# Antibody side chains at an acidic site on Kurthia isochorismatase

The site on this isochorismatase from Kurthia posed a mixed chemical problem. Carboxylates lay beside hydrophobic side chains and a glycine-containing loop with exposed backbone. A binder had to cover the nonpolar patches while giving buried polar groups partners in place of water. Nothing was measured: all structures and outcomes came from structure prediction.

Target sequence: MTKEQFLAVMDDFVDGAIGEVALDESLQYVGVDSMRMMMAVEAFRASGSDVTFVELVRNPTLAAWMERIVK

Starting antibody Fv: VH: QVQLVQSGAEVKKPGASVKLSCKASGFTLDEYKISWVRQAPGQGLEWMGEIIPRFDTANYAQKFQGRVTITADTSTSTAYMELSSLRSEDTAVYYCARLRAGGPPKGRPSPEEYSASWGQGTLVTVSS VL: DIQMTQSPSSLSASVGDKVTITCHASQGSRYKLAWYQQKPGKAPKPLIYAADKLQSGVPSRFSGGGSGADYTLTISSLQPEDFATYYCQQKYGGTYTFGQGTKVEIK

Predicted starting complex, target first:
């Protein structure tokens, strides 16, 4: 998954715009609850990622998710 | 006081390129994204793509992939859209916009700072 | 590709009528769904964000609703200044998609 694809998916689910999200802040502060995380996992997997929900819940930041998902 | 001011109208021949500008004021271009949306005469709105300046990334609608390039210069608070290989079907008003369909993050300012903002539009006419 | 289909494509109504416009999304969510008003020669004006939130400065006769695949814009009592074309818009699946528009004409 490219950086562009990752950011496009995240922009669907964060409150505000993805450019407003700090890399190390909890995604929960920008509205990404368990429901949105599950929807995001589904979207990431539809784009060819092997990421799991458990991996994302462990470290719910833009930086951690980008590192795990972006090639 | 959010404003998007676009460059002036263009007349082009088929096969040429056009590069439009969109100067932003009243917000930090780094923290947001700018979309380009066009509207052919008598037609609906069509999203072309966006730039996310903070991440230096652009996304394009599939229809325009390969013909459109969207860039930003944060030092001048200006976004650009270049469309190549122009055809008569590309005759349209081209808008830059800060599109906002969702709510603000927690603790953010008033709804007016979170409303969508559109430029005035730039007419591009493509004729032989 | 995500499709946004508005119904109706046009309508005629009298001042004072209740008007409802629907928007069907082939895929989507309410988180990033908006409604716009556009008058001839002007840029679109935002009315509704997040499916049901009224933009500041927009008259309270405008309201939004729906979730999942189906969304509505309602004008409770149509006014002469509401003669315009209305668009739904969604950010989902990495792209923005507009409905084809609904032209509202005053009888």
């Amino acid at each position: 998954m490219t950086k562009e694809q990752f950011l496009a998916v995240m922009d669907d689910f964060v409150d505000g715009a993805i450019g407003e999200v700090a890399l190390d802040e909890s995604l929960q502060y920008v509205g990404v609850d368990s429901m949105r995380m599950m929807m995001a996992v589904e979207a990431f997997r539809a784009s060819g990622s092997d990421v799991t929900f458990v991996e994302l819940v462990r470290n719910p930041t833009l930086a951690a998710w980008m590192e795990r998902i972006v090639k | 006081q959010v404003q998007l001011v676009q460059s002036g109208a263009e007349v082009k021949k088929p096969g040429a390129s056009v590069k439009l500008s969109c100067k932003a004021s009243g917000f930090t271009l780094d923290e947001y994204k700018i979309s380009w949306v066009r509207q052919a005469p008598g037609q609906g709105l069509e999203w072309m793509g966006e730039i996310i300046p903070r991440f230096d990334t652009a996304n394009y609608a599939q229809k325009f992939q390969g013909r459109v390039t969207i860039t930003a210069d944060t030092s001048t608070s200006t976004a650009y859209m270049e469309l190549s290989s122009l055809r008569s079907e590309d005759t349209a008003v081209y808008y830059c916009a800060r599109l906002r369909a969702g709510g603000p993050p927690k603790g953010r300012p008033s709804p007016e700072e979170y409303s969508a903002s559109w430029g005035q539009g730039t007419l591009v006419t493509v004729s032989s | 590709d995500i499709q946004m289909t508005q119904s109706p494509s046009s309508l005629s109504a009298s001042v004072g009528d209740k008007v409802t416009i629907t928007c069907h999304a082939s895929q989507g969510s309410r988180y990033k769904l908006a409604w716009y008003q556009q008058k001839p020669g002007k840029a679109p004006k935002p009315l509704i964000y997040a499916a049901d939130k009224l933009q500041s400065g927009v008259p309270s006769r405008f309201s939004g609703g729906g979730s999942g695949a189906d969304y509505t814009l309602t004008i409770s009592s149509l006014q002469p200044e509401d003669f315009a074309t209305y668009y739904c818009q969604q950010k989902y699946g990495g792209t923005y998609t507009f409905g084809q528009g609904t032209k509202v004409e005053i009888k």

H: and L: mark the antibody's heavy and light chains, and unprefixed residues belong to the target. Numbering is sequential along each chain. Each variant was made from, and compared with, the best design so far.

## 1. H:Lys33Gln + H:Ala58Thr

H:Lys33 in CDR-H1 formed a salt bridge with Asp11, while H:Ala58 in CDR-H2 grazed Glu4. The variant ranked better, and both changes were kept. H:Gln33 lay against Ala17 and Gly19 and hydrogen-bonded to the Gly19 backbone; H:Thr58 remained marginal. Asp11 gained a salt bridge with L:Lys32, so glutamine may have engaged the loop without leaving that charge unpaired, although neither change was tested alone.

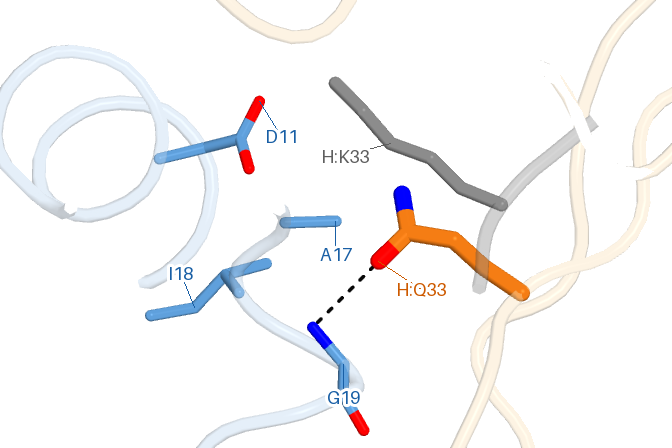
H:Lys33Gln with Asp11, Ala17, Ile18 and Gly19, showing the old side chain in gray, the new in orange and target residues in blue. Throughout, dashed lines are the polar contacts of just the one model drawn; the text follows the consensus of the predictions, so the two can differ.

## 2. H:Phe55Trp + L:Lys91Asn

H:Phe55 in CDR-H2 nestled among Leu7, Ile18, Leu23 and Leu62, and L:Lys91 in CDR-L3 paired with Asp11. The predicted effect was strongly negative, and the changes were dropped. Tryptophan reached Met66 and hydrogen-bonded to the Ile18 backbone, while asparagine reduced the salt bridge to a neutral hydrogen bond. Either the bulkier ring or the lost charge could have been responsible.

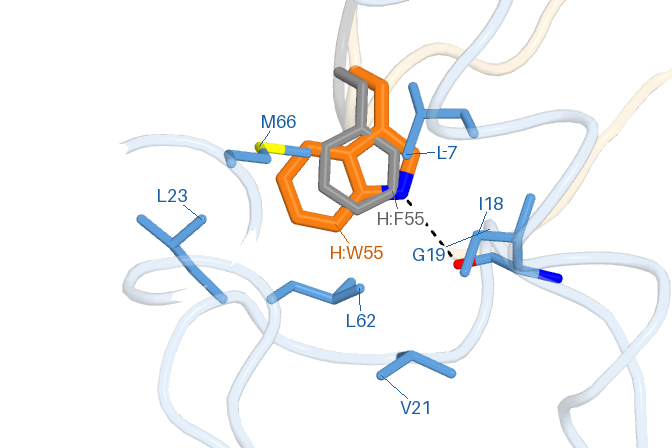
H:Phe55Trp with Leu7, Ile18, Gly19, Val21, Leu23, Leu62 and Met66.

## 3. H:Glu31Ser + H:Arg54Lys

H:Glu31 in CDR-H1 only brushed Gly19 and Glu20. H:Arg54 in CDR-H2 hydrogen-bonded to the Gly19 backbone and rested on Val21 and Ala22. The ranking was essentially unchanged, so the pair was not adopted. Serine stayed peripheral, and lysine bonded to the backbone of Gly19 and Val21. Either cation apparently suited the loop's carbonyl oxygens.

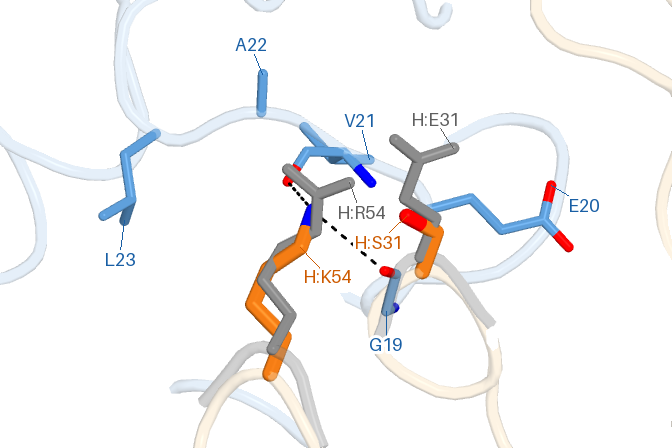
H:Arg54Lys and H:Glu31Ser with the target stretch from Gly19 to Leu23.

## 4. H:Glu31Ser + H:Ile52Tyr + H:Arg54Lys + H:Pro109Thr

The preceding pair was joined by changes at H:Ile52 in CDR-H2, which scarcely reached Ile18 and Gly19, and H:Pro109 in CDR-H3, which had no stable contact. This combination ranked better, and all four changes were carried forward. H:Tyr52 settled against Ile18, H:Lys54 bonded to the loop backbone as in variant 3, and H:Thr109 stayed clear of the target. Since the earlier pair had been neutral, fuller coverage of Ile18 was a plausible cause, though an indirect effect of threonine remained possible.

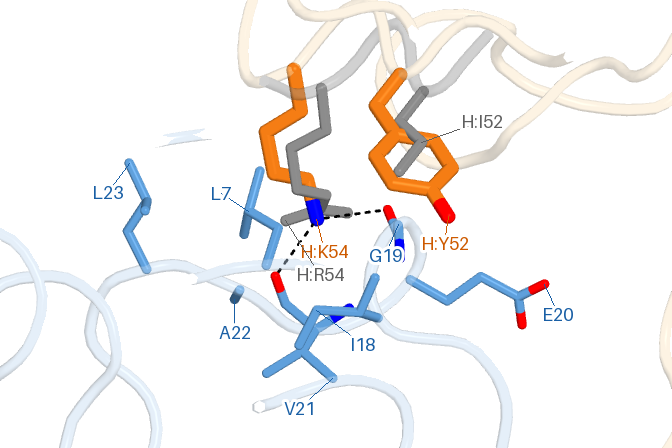
H:Arg54Lys and H:Ile52Tyr with Leu7 and the stretch from Ile18 to Leu23.

## 5. H:Phe55Tyr + L:Tyr31Glu

H:Phe55 contacted Leu7, Ile18, Leu23, Leu62 and Met66, whereas L:Tyr31 in CDR-L1 had no lasting contact at this stage. The variant ranked much worse and was discarded. H:Tyr55 hydrogen-bonded to the Val21 backbone but lost Ile18 and Leu62. L:Glu31 found no partner, and the L:Lys32 salt bridge to Asp11 disappeared. The hydroxyl may have shifted the ring, or the added carboxylate may have been repelled by the acidic surface.

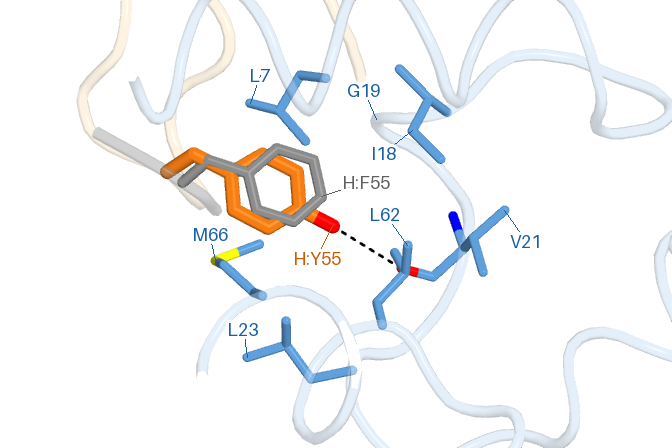
H:Phe55Tyr with Leu7, Ile18, Gly19, Val21, Leu23, Leu62 and Met66.

## 6. H:Lys54Leu + H:Arg108Ser

H:Lys54 bonded to the Gly19 and Val21 backbone, and H:Arg108 in CDR-H3 engaged the Glu20 backbone and the Glu25 carboxylate. Replacing both had a large negative predicted effect, so both were retained. Leucine merely skimmed the loop, and serine made no consistent contact. Losing cationic hydrogen-bond donors beside an acidic loop probably explained the decline.

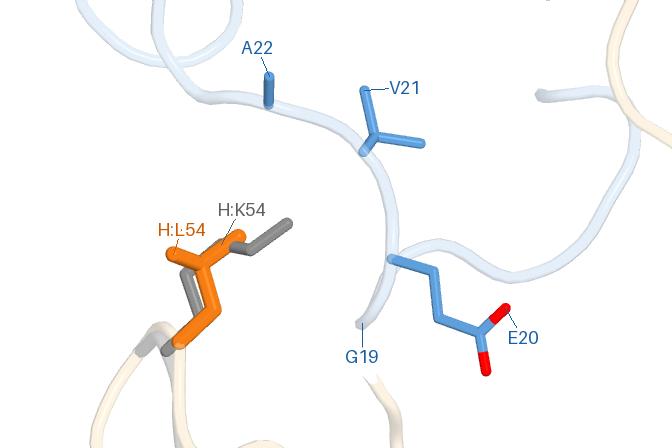
H:Lys54Leu with Gly19, Glu20, Val21 and Ala22.

## 7. H:Tyr114Asn + L:Arg30Ala

H:Tyr114 in CDR-H3 lightly touched Gly16, Ala17 and Glu20, while L:Arg30 in CDR-L1 had no regular partner. The predicted effect was positive, making this the best design so far. Neither new residue held a contact. Elsewhere, H:Tyr32 gained a hydrogen bond to Glu20 and H:Gln33 one to Asp11, while H:Phe55 lost Leu62 and Met66. The smaller side chains may have let the interface resettle, but the contacts gave no direct explanation.

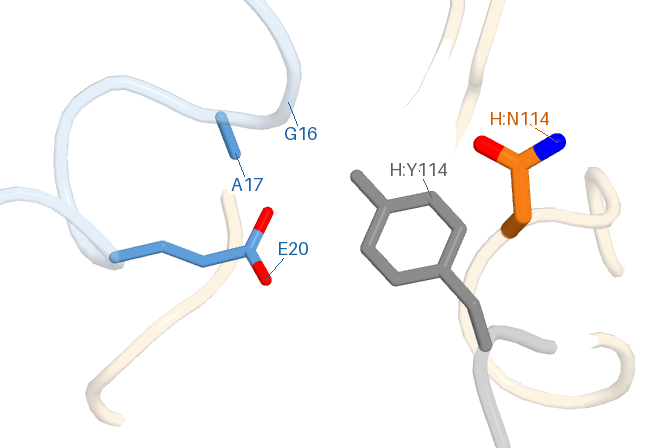
H:Tyr114Asn with Gly16, Ala17 and Glu20.

## 8. H:Phe55Arg + H:Asn59Phe + L:Lys91Arg + L:Gly94Lys

H:Phe55 lay against Lys3, Leu7 and Ile18, and H:Asn59 grazed Ala8. In CDR-L3, L:Lys91 formed salt bridges with Asp11 and Asp12, and the L:Gly94 backbone bonded to Asp12. The variant ranked far worse and was set aside. It could not be placed reliably on the target, leaving its contacts unknown. Plausible causes included a charge on the hydrophobic patch and crowding around Asp12.

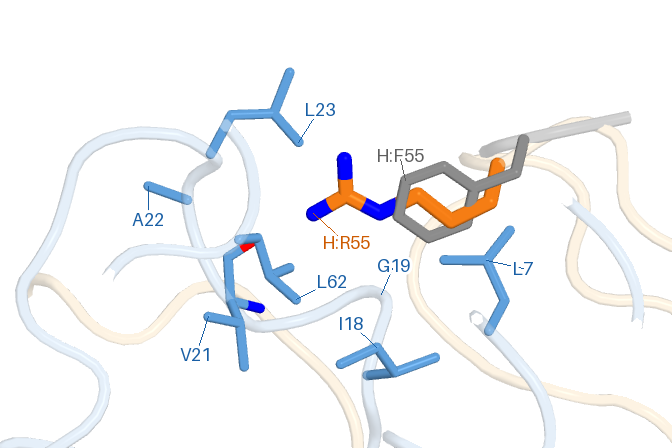
H:Phe55Arg, laid onto the earlier design's pose, with Leu7, Ile18, Gly19, Val21, Ala22, Leu23 and Leu62.

## 9. H:Leu29Ile + H:Ser115Thr

Neither H:Leu29 in CDR-H1 nor H:Ser115 in CDR-H3 touched the target consistently. The ranking fell sharply, and neither change was kept. The replacements also stayed off the target, but H:Tyr32 lost its hydrogen bond to Glu20 and L:Tyr31 left Met39, while other contacts formed. These shifts did not clearly explain the result; the β-branched side chains may have disturbed the antibody's loops.

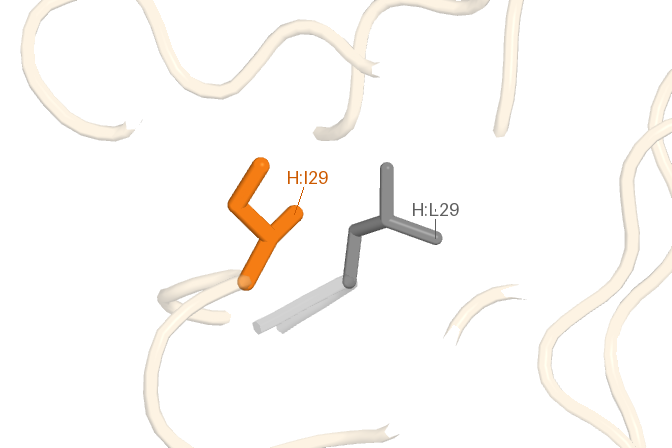
H:Leu29Ile, with no target residue close enough to be drawn.

## 10. H:Tyr52Asn + H:Asn59His + H:Pro105Asn + H:Arg108Gly

H:Tyr52 covered Asp11 and Ile18, and H:Asn59 lay at the edge of Ala8. In CDR-H3, H:Pro105 rested on Asp15 and Gly16, and H:Arg108 paired with Glu25. The predicted effect was markedly negative, and the set was rejected. H:His59 hydrogen-bonded to the Glu4 backbone, H:Asn105 bonded to Glu20, and H:Lys106 took over Glu25 as H:Gly108 lost contact. However, H:Asn52 hardly reached Ile18, and both light-chain lysines lost interactions with Asp11. The new polar contacts apparently could not offset those losses.

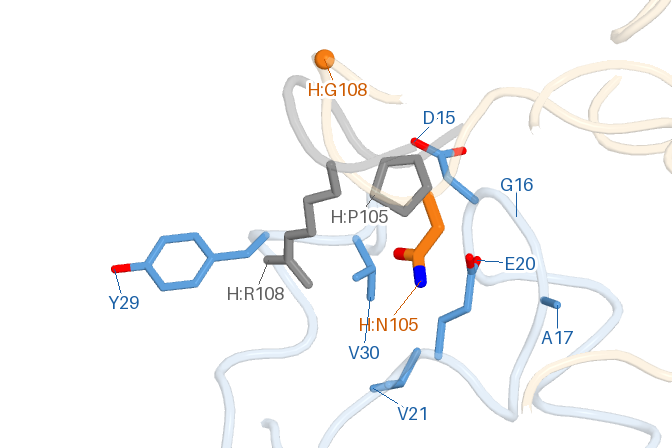
H:Pro105Asn and H:Arg108Gly with Asp15, Gly16, Ala17, Glu20, Val21, Tyr29 and Val30.

## 11. L:Lys32Phe + L:Tyr92Arg

L:Lys32 in CDR-L1 paired with Asp11 and donated hydrogen bonds to the backbone of Asp11, Val14 and Gly16. L:Tyr92 in CDR-L3 leaned on Phe13. This variant ranked far worse, gave no dependable binding geometry and was dropped. Phenylalanine could not supply lysine's charge or hydrogen bonds, a likely cause, although losing the aromatic partner of Phe13 may also have mattered.

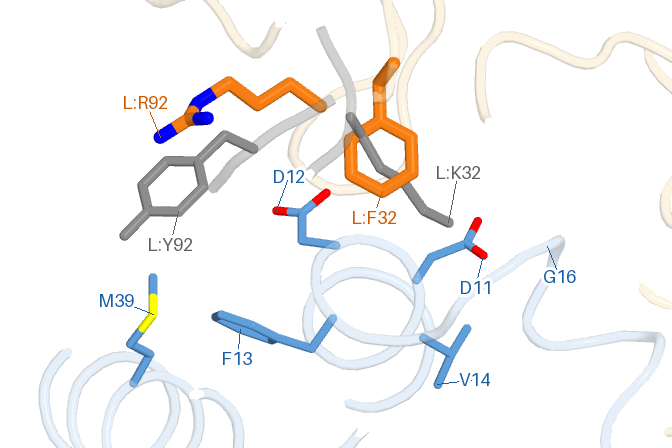
L:Lys32Phe and L:Tyr92Arg with Asp11, Asp12, Phe13, Val14, Gly16 and Met39.

## 12. H:Tyr52Ile + H:Thr58Ala + L:Lys32Tyr + L:Lys91His

The heavy-chain changes restored starting residues where H:Tyr52 met Asp11 and Ile18 and H:Thr58 brushed Glu4. The light-chain changes replaced the lysines around Asp11 and Asp12. A large negative effect was predicted, and the variant was discarded. Its position on the target was uncertain. Since both restored residues had occurred in earlier modelled complexes, depriving the aspartates of their countercharges seemed the likelier cause.

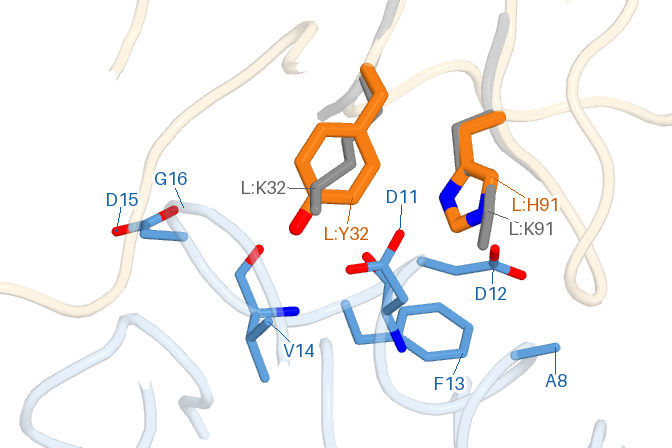
L:Lys32Tyr and L:Lys91His, laid onto the earlier design's pose, with Ala8 and the stretch from Asp11 to Gly16.

## 13. H:Tyr32Arg + H:Gln33Ile

In CDR-H1, H:Tyr32 lay against Ala17 and Glu20 and hydrogen-bonded to the latter, while H:Gln33 bonded to Asp11. The pair ranked much worse and was not retained. H:Arg32 and H:Arg98 both formed salt bridges with Glu20, but isoleucine only grazed the loop, and H:Phe55 lost Ile18. Extra ion pairing evidently did not compensate for reduced packing and the missing bond to Asp11.

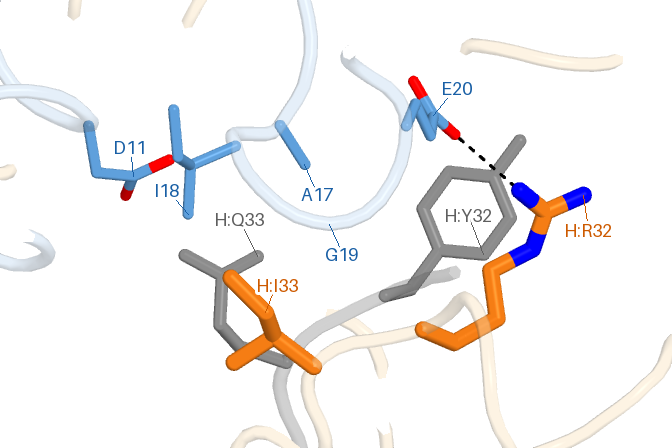
H:Gln33Ile and H:Tyr32Arg with Asp11, Ala17, Ile18, Gly19 and Glu20.

## 14. H:Gly103Met + L:Ser29Asp

H:Gly103 in CDR-H3 made a backbone-to-backbone hydrogen bond with Gly16, and L:Ser29 in CDR-L1 lightly touched Met39. The predicted effect was neutral, leaving the best design so far in place. Methionine preserved the bond, presumably because it required no particular side chain. L:Asp29 contacted Met39, while L:Tyr92 lost Phe13.

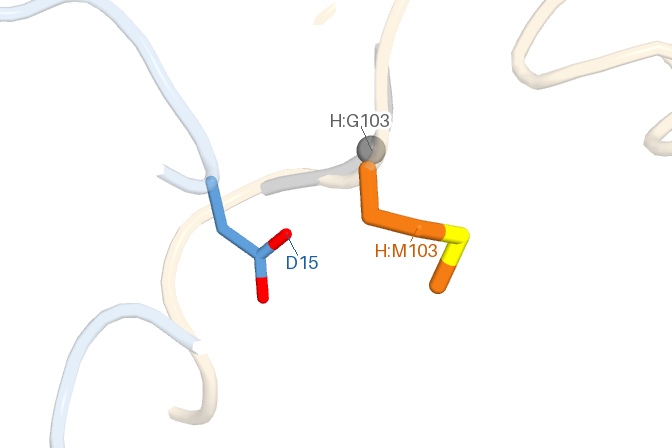
H:Gly103Met with Asp15.

## 15. L:Ser29Asp + L:Tyr31Thr

L:Ser29 again lay just within reach of Met39, while L:Tyr31 now spanned Phe13, Arg36 and Met39. The variant ranked far worse and was rejected. Neither replacement maintained a contact, and the CDR-H1 hydrogen bonds to Asp11 and Glu20 were lost. Because L:Ser29Asp had been tolerated in variant 14, suspicion fell on threonine, probably too short to cover this patch.

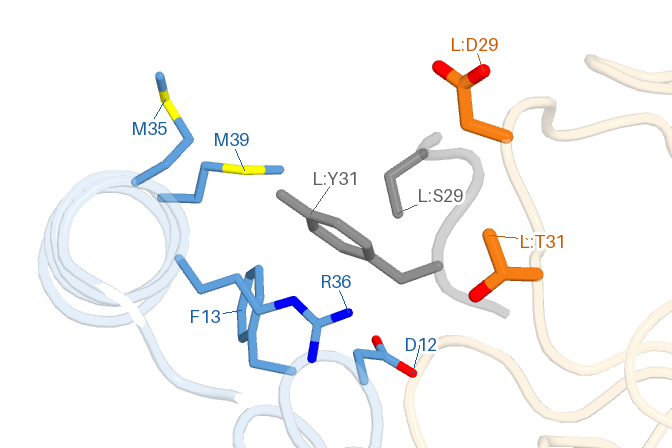
L:Tyr31Thr and L:Ser29Asp with Asp12, Phe13, Met35, Arg36 and Met39.

## Final design and what the predictions favor

Variant 7 was the best overall, ranking far better than the start, with a confidently predicted interface. It carried H:Glu31Ser + H:Lys33Gln + H:Ile52Tyr + H:Arg54Lys + H:Ala58Thr + H:Pro109Thr + H:Tyr114Asn + L:Arg30Ala.

Final sequences: VH: QVQLVQSGAEVKKPGASVKLSCKASGFTLDSYQISWVRQAPGQGLEWMGEIYPKFDTTNYAQKFQGRVTITADTSTSTAYMELSSLRSEDTAVYYCARLRAGGPPKGRTSPEENSASWGQGTLVTVSS VL: DIQMTQSPSSLSASVGDKVTITCHASQGSAYKLAWYQQKPGKAPKPLIYAADKLQSGVPSRFSGGGSGADYTLTISSLQPEDFATYYCQQKYGGTYTFGQGTKVEIK

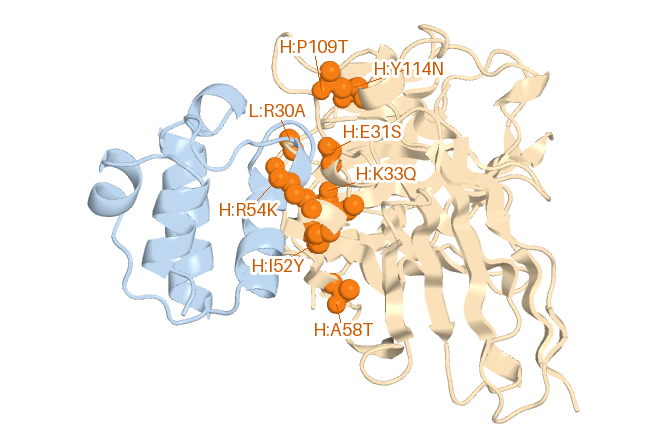
The final complex, with the target pale blue, the binder pale orange and side chains differing from the start as orange spheres.

Because changes came in groups, individual preferences remained inferences. The predictions favored L:Lys32 and L:Lys91 at the Asp11–Asp12 region, supported by neutral H:Gln33 and the backbone of L:Gly93 and L:Gly94. Along the target loop, they favored lysine or arginine at H:54 for backbone carbonyls, H:Tyr32 and H:Arg100 for Glu20, and H:Arg108 for Glu25. Nonpolar surfaces suited aromatic rings: H:Phe55 at Leu7 and Ile18, H:Tyr52 at Ile18, and L:Tyr31 at Phe13 and Met39.

The predictions argued against replacing the light-chain lysines, making H:55 larger or more polar, shortening H:108, and trading packing for extra polar contacts. They also cautioned against assuming that conservative changes away from the target were harmless.